Researcher: The target is an HMA domain-containing protein from a Candidatus Dojkabacteria bacterium.

Target sequence: MEKTIKVNGMHCNACVMLIRIELEENGFEKNIDSINLLEDNKGQVKVINIKDEDETKIISLINNLDNYEVI

Starting nanobody sequence: QVQLVESGGGLVQPGGSLRLSCAASGFTGIILAMGWYRQAPGKQRELVARFRILAGPQYADSVKGRFTISGDNAKNTVYLQMNSLKPEDTAVYYCNAFNWRDANIYYYDQYWGQGTQVTVSS

Folding the sequences together gives this model.
Amino acid sequence: MEKTIKVNGMHCNACVMLIRIELEENGFEKNIDSINLLEDNKGQVKVINIKDEDETKIISLINNLDNYEVI
Amino acid sequence: QVQLVESGGGLVQPGGSLRLSCAASGFTGIILAMGWYRQAPGKQRELVARFRILAGPQYADSVKGRFTISGDNAKNTVYLQMNSLKPEDTAVYYCNAFNWRDANIYYYDQYWGQGTQVTVSS
């Protein structure tokens, strides 16, 4: 399954790296297709080859970072 | 060369306190996250606490309210204050850092210290 997750609070490349660390530390290294900055302090995380329950877990991991919110 | 040097481990009775230190040297660029993991015999290594450059400190649920991570920017050092220690906290504690040396490349390096033993026993 492929999903694109939109995120508020992403305003620099260090934000991309922090989200990458969080996902890789929780077993999703091979599931990251891309993490990109968008306009207006937003970004997107594209994940591939995930199970249905993994989507909820990935969203929770991002939301548990203090300054980021999945849209 | 990059080094992480831990200190402050030891033997302590239940209810006691220890303060771990980790001094970082030889890093270039940005340290994205720095903190502590632990591994008890027969268990997988787990996050205990870490600073993150663009987020608040992160703690494992099992140590919240008992452990506090702090930093000294002038010394490139992080500290872990461990209070109300329990036998379950017995482990080797490893300092860890995520270093982003080149802001043009979406790649980080991960570094580990050699570990310091914490033993909580009567």

Modeller: Every binding outcome here comes from assessing the interface in a predicted structure, so structures and outcomes alike are computed rather than measured.

Researcher: Is W100T, in the binder's CDR3, harmful or helpful to the complex?

Modeller: Harmful, by prediction. Neither design can be placed reliably on the target, so the contacts are unknown, though losing the large aromatic ring may matter.

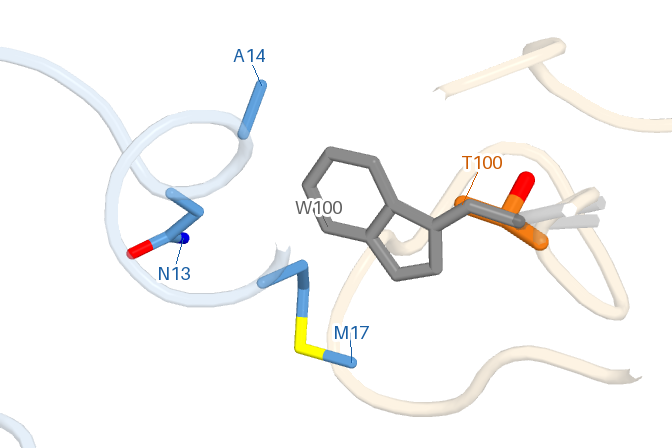
W100T with target Asn13, Ala14 and Met17; the old side chain is gray, the new one orange and target residues blue. Each close-up shows one of several predicted models, with close polar atoms joined by dashes; the text goes by what most predictions agree on, which may be fewer bonds.

Researcher: What's the likely effect of L32S, in CDR1?

Modeller: Likely a loss in binding. A hydrophobic side chain becomes small and polar, but there are no dependable contacts to explain the loss.

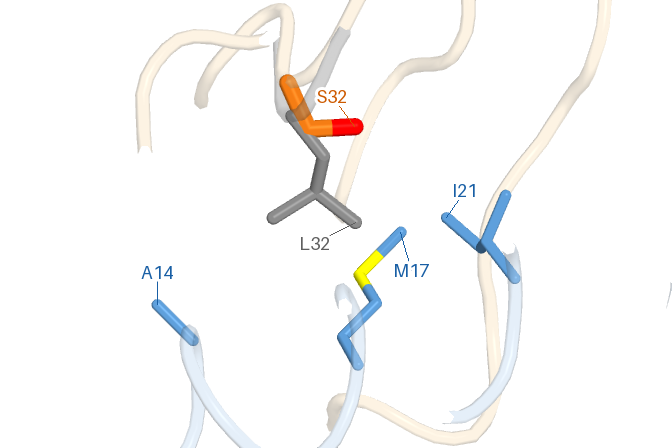
L32S with target Ala14, Met17 and Ile21.

Researcher: Is binding stronger or weaker with L54I, in CDR2?

Modeller: Neither; it is predicted to be about equal. Isoleucine keeps leucine's size and hydrophobicity, and the binder's placement stays uncertain.

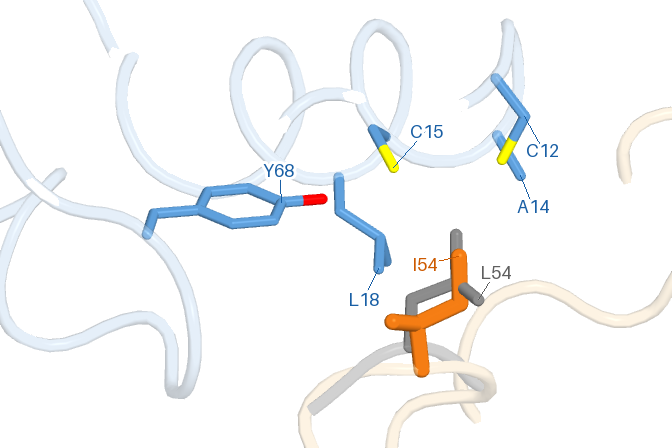
L54I with target Cys12, Ala14, Cys15, Leu18 and Tyr68.

Researcher: What's the verdict on Y106W, in CDR3?

Modeller: Neutral, with predicted binding essentially unchanged. The larger aromatic ring does not settle how the binder docks.

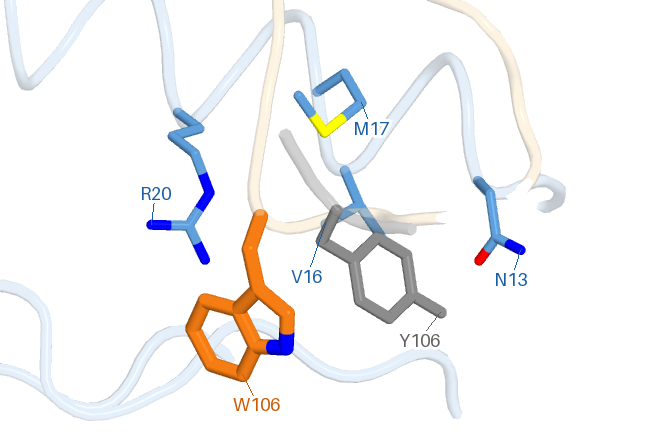
Y106W with target Asn13, Val16, Met17 and Arg20.

Researcher: What is the expected effect of R50N in CDR2 together with W100T?

Modeller: They are expected to diminish binding. W100T is already unfavourable alone, and without a reliable complex, the effect of removing the arginine's charge is unclear.

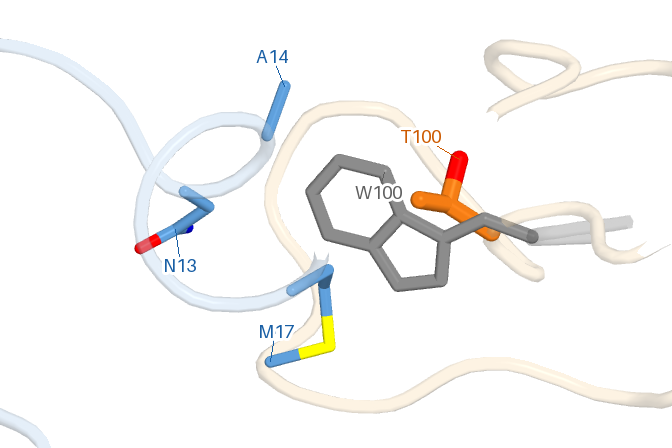
W100T with target Asn13, Ala14 and Met17.

Researcher: Would you keep or drop Y107A, in CDR3?

Modeller: Either way; predicted binding hardly shifts, so the parent stays. This ring seems to contribute little to the starting design.

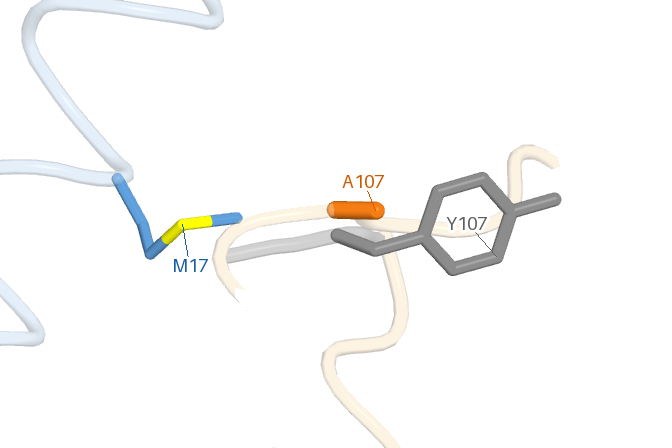
Y107A with target Met17.

Researcher: Is W100Y harmful or helpful?

Modeller: Neither; it is modelled as roughly neutral. Docking remains unresolved, but tolerating tyrosine and not threonine suggests that this position favours an aromatic ring.

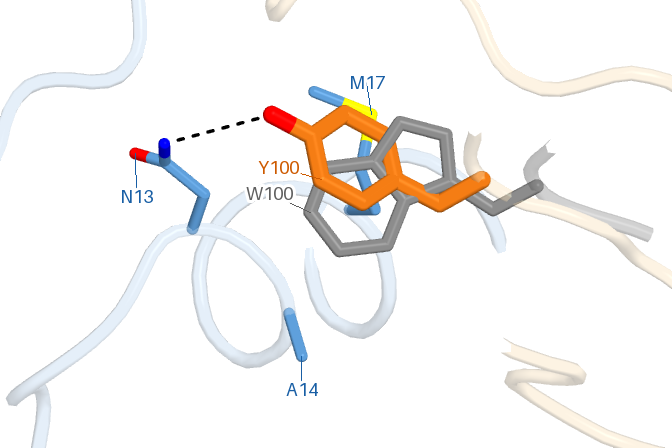
W100Y with target Asn13, Ala14 and Met17.

Researcher: What's the likely effect of Q58L, in CDR2?

Modeller: Likely a large gain in binding, and this design becomes the parent. The binder now has a well-defined placement, yet its Leu58 only grazes target Glu22, a contact too slight to explain the gain.

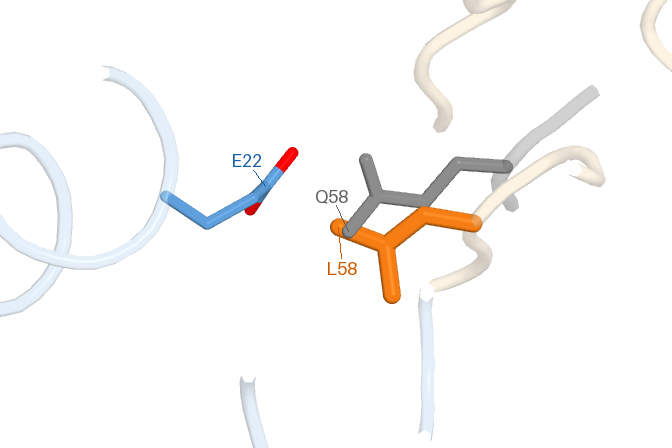
Q58L with target Glu22.

Researcher: Binder Pro57, in CDR2, brushes target Asp66, while Phe98, in CDR3, rests against target Ile21 and Glu25. Is binding stronger or weaker with P57I and F98L?

Modeller: Much weaker, as modelled, and the placement is uncertain again. Proline may hold the loop's shape, or leucine may cover the target's helix less well than phenylalanine; the pair cannot separate these.

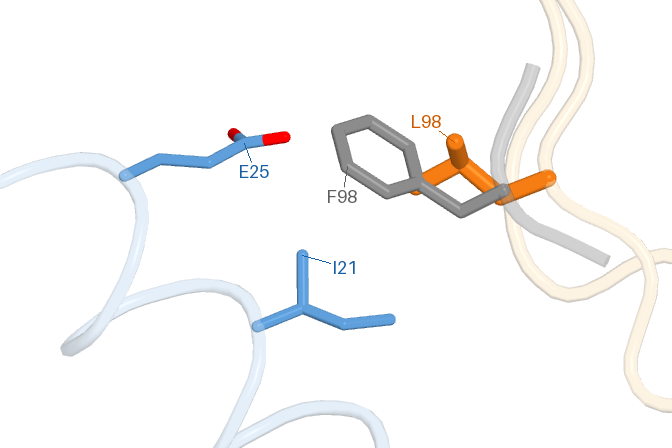
F98L with target Ile21 and Glu25.

Researcher: What's the verdict on R52Y with Y106L? In CDR2, Arg52 lies against target Leu18 and Leu65, forms a salt bridge with Glu22 and hydrogen-bonds to the Asn64 backbone. Binder Tyr106 just reaches target Met17 and Arg20.

Modeller: Favourable: predicted binding improves, and both mutations join Q58L in the parent. Binder Tyr52 contacts target Leu18, Ile21, Glu22 and Leu65 and hydrogen-bonds to Glu22, while binder Leu106 meets target Asn13 and Met17. Tyrosine plausibly suits a hydrophobic patch with an acidic edge, though neither mutation is isolated.

Elsewhere, binder Leu32 shifts from target Ala14 to Leu18, binder Arg50 leans on target Glu25, and binder Ala55 gains a backbone hydrogen bond with target Asp66. Binder Ile105 loses its contacts with target Asn13 and Arg20.

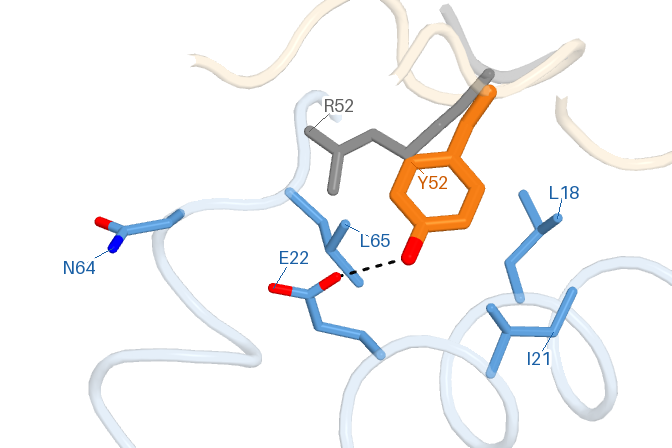
R52Y with target Leu18, Ile21, Glu22, Asn64 and Leu65.

Researcher: What is the expected effect of Y52R with W100T? Binder Tyr52 holds that patch, and Trp100 covers target Asn13, Ala14 and Met17.

Modeller: They are expected to diminish binding sharply. No reliable complex remains, perhaps because two aromatic contacts along the same target helix disappear together.

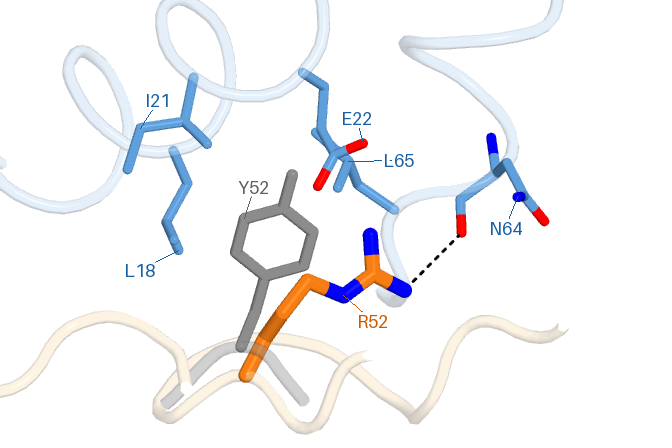
Y52R with target Leu18, Ile21, Glu22, Asn64 and Leu65.

Researcher: Would you keep or drop R50T with Y108F? Binder Arg50 forms salt bridges with target Glu22 and Glu25. In CDR3, Tyr108 lies across target Met17, Arg20, Ile21 and Glu24, hydrogen-bonding to Glu24.

Modeller: Drop them; predicted binding suffers badly, and the docking becomes unreliable. The pair removes a positive charge and a hydroxyl, both partners of target glutamates, and either loss could be responsible.

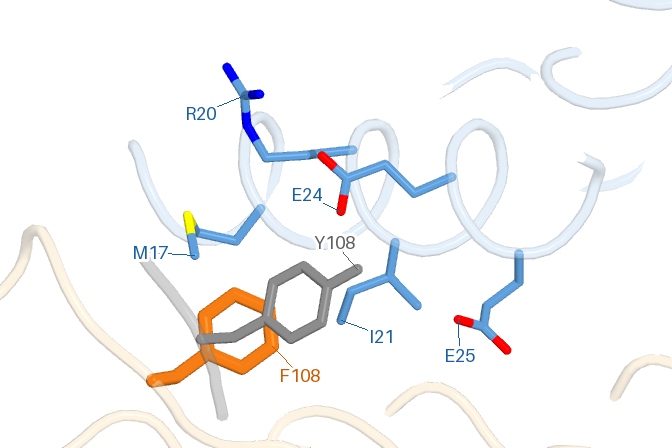
Y108F, laid onto the parent's pose, with target Met17, Arg20, Ile21, Glu24 and Glu25.

Researcher: Are L58Q and A103L together harmful or helpful? Binder Leu58 now sits against target Asn64, while Ala103, in CDR3, has no consistent target contact.

Modeller: Helpful, by prediction, and both carry forward. The restored Gln58 hydrogen-bonds to the backbone of target Asn64 and touches Leu65, while binder Leu103 finds no steady partner. Since leucine at 58 is favoured in the starting design, either that preference depends on the surrounding residues or Leu103 helps indirectly.

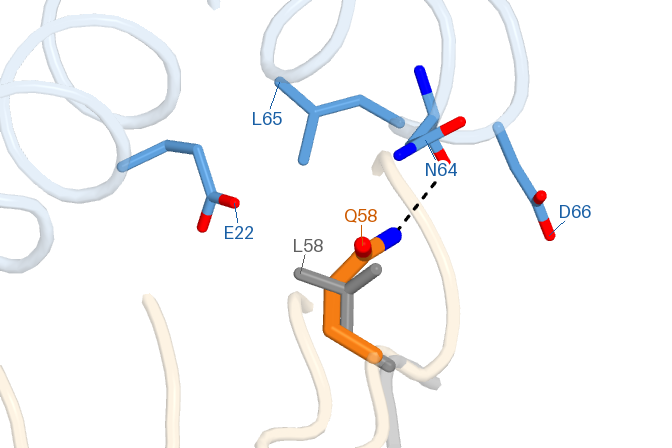
L58Q with target Glu22, Asn64, Leu65 and Asp66.

Researcher: What's the likely effect of W100T with Y107R? Binder Trp100 still covers target Asn13, Ala14 and Met17, whereas binder Tyr107 only skims that methionine.

Modeller: Likely a loss in binding. Both new residues scarcely reach target Met17. Binder Leu103 picks up target Asn13 and Ala14, with a backbone hydrogen bond to Asn13, but this apparently cannot replace the tryptophan's broad surface. Y107R may also contribute.

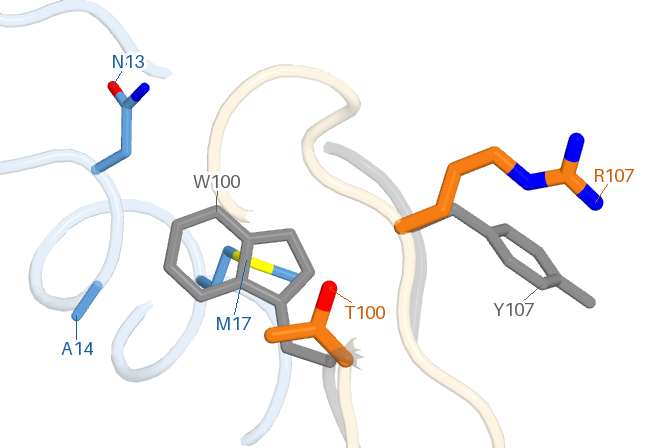
W100T and Y107R with target Asn13, Ala14 and Met17.

Researcher: Gly56, in CDR2, makes only glancing contact with target Asp66. Is binding stronger or weaker with G56S?

Modeller: Stronger, as predicted, and this becomes the parent. Ser56 rests against target Asp66, hydrogen-bonds to it, and pairs backbone to backbone with target Leu65. Binder Leu54 trades contact with target Leu18 for a backbone hydrogen bond to Tyr68, binder Gln58 reaches target Glu22, and binder Ala55 loses its bond to target Asp66 and its contact with Tyr68. A small hydrogen-bond donor seems to fit CDR2 better to this target loop.

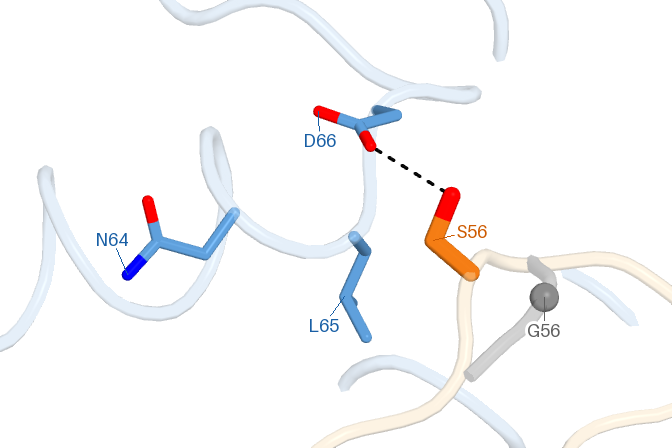
G56S with target Asn64, Leu65 and Asp66.

Researcher: What's the verdict on Y108R? The tyrosine still spans target Met17, Arg20, Ile21 and Glu24, with its hydrogen bond to Glu24.

Modeller: Unfavourable, with weaker predicted binding. Arg108 keeps target Met17 and forms a salt bridge with Glu24, and binder Leu54 regains target Leu18. The charge pair probably cannot repay the ring's lost packing against target Arg20 and Ile21.

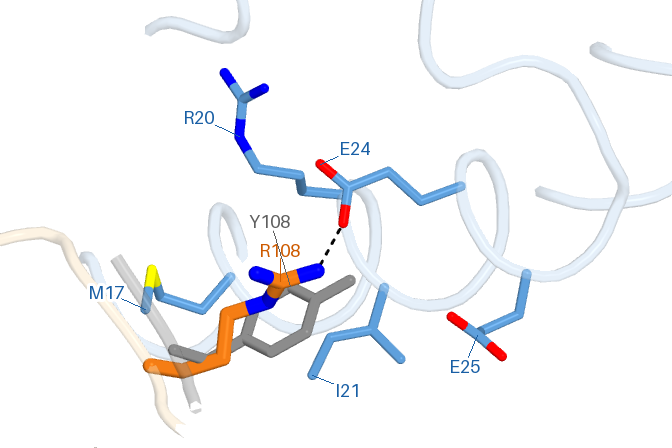
Y108R with target Met17, Arg20, Ile21, Glu24 and Glu25.

Researcher: What is the expected effect of Y52N with S56Q? Binder Tyr52 covers its hydrophobic patch and hydrogen-bonds to both side chain and backbone of target Glu22, while binder Ser56 bonds to target Leu65 and Asp66.

Modeller: They are expected to diminish binding greatly. Asn52 touches only target Leu18, and Gln56 stays against target Asp66 without serine's hydrogen bonds. Binder Gln58 gains a hydrogen bond to target Glu22, but binder Leu54 loses one to target Asn67. Asparagine may be too small for its site, glutamine too long for its own, or both.

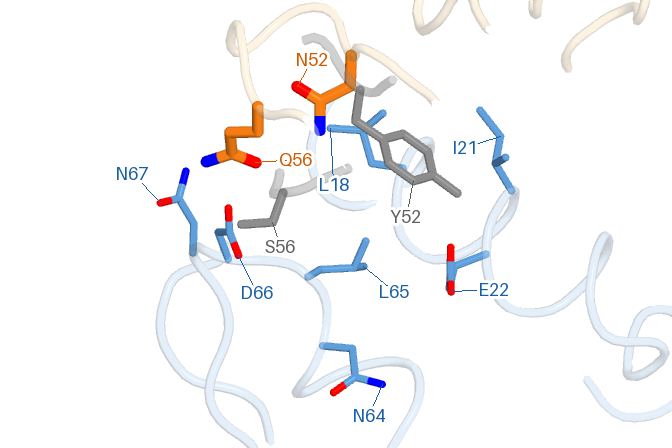
Y52N and S56Q with target Leu18, Ile21, Glu22 and Asn64 through Asn67.

Researcher: Would you keep or drop Y52F with W100L? They replace the tyrosine bonded to target Glu22 and the tryptophan over target Asn13, Ala14 and Met17.

Modeller: Drop them; computed binding falls steeply. Phe52 keeps target Leu18 and Leu65 but loses Ile21 and Glu22, while binder Leu100 loses target Asn13. New contacts from binder Leu32 and Leu54 to target Ala14 do not compensate. Hydrophobicity alone seems insufficient at one or both positions.

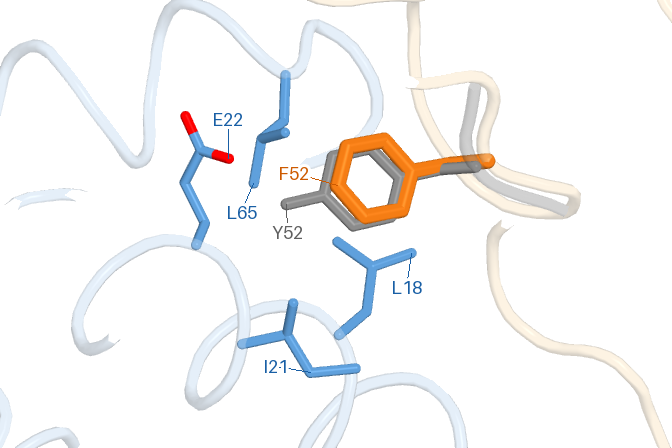
Y52F with target Leu18, Ile21, Glu22 and Leu65.

Researcher: Are A55R and W100P harmful or helpful? Ala55, in CDR2, nestles against target Leu65, and binder Trp100 has the same partners as before.

Modeller: Very harmful, by prediction, leaving no trustworthy placement. Arginine may crowd a small hydrophobic contact, while proline removes the aromatic ring and could distort CDR3.

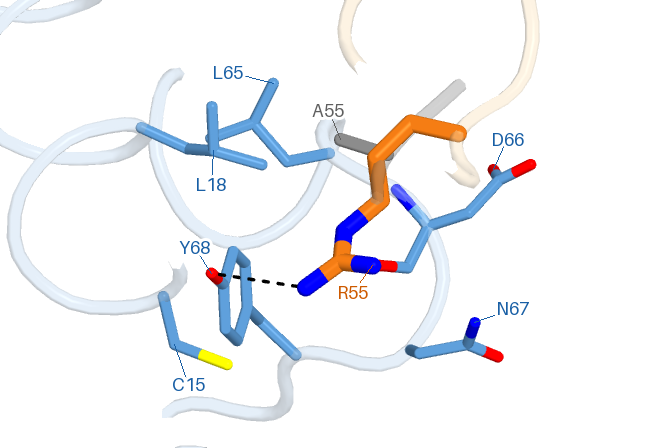
A55R with target Cys15, Leu18 and Leu65 through Tyr68.

Researcher: Which design is best overall?

Modeller: The one carrying R52Y, G56S, A103L and Y106L, with position 58 back at glutamine. It is predicted to bind far better than the start, with a confidently modelled interface.

Its sequence: QVQLVESGGGLVQPGGSLRLSCAASGFTGIILAMGWYRQAPGKQRELVARFYILASPQYADSVKGRFTISGDNAKNTVYLQMNSLKPEDTAVYYCNAFNWRDLNILYYDQYWGQGTQVTVSS

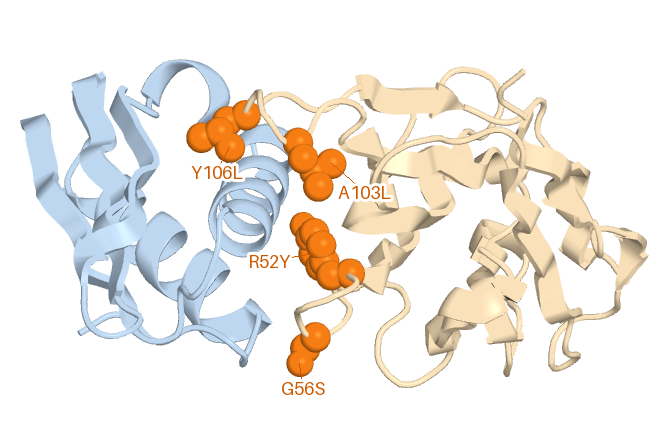
The whole final complex, target pale blue and binder pale orange, with side chains that differ from the start as orange spheres.

Researcher: What does this target want from a binder?

Modeller: The predictions favour covering the target's hydrophobic Met17, Leu18, Ile21 and Leu65 while giving the neighbouring glutamates polar partners. Binder Tyr52 and Tyr108 do both, with ring and hydroxyl. A large aromatic suits binder position 100, and Leu32, Ala55, Phe98 and Leu106 add nonpolar packing. Binder Arg50 offers positive charge to target Glu22 and Glu25, and the latter also accepts hydrogen bonds from framework Tyr37 and CDR3 Gln110.

Along target Asn64 to Tyr68, the predictions favour hydrogen bonds from CDR2, through a small polar Ser56, Gln58 and the Leu54 backbone.

They disfavour serine at binder position 32, threonine at 100 and arginine at 108, despite its salt bridge. Designs that strip away the Arg50 charge, the Tyr52 or Tyr108 hydroxyl or the Phe98 ring, or put long side chains at 55 or 56, also fare poorly, though that evidence comes only from paired mutations.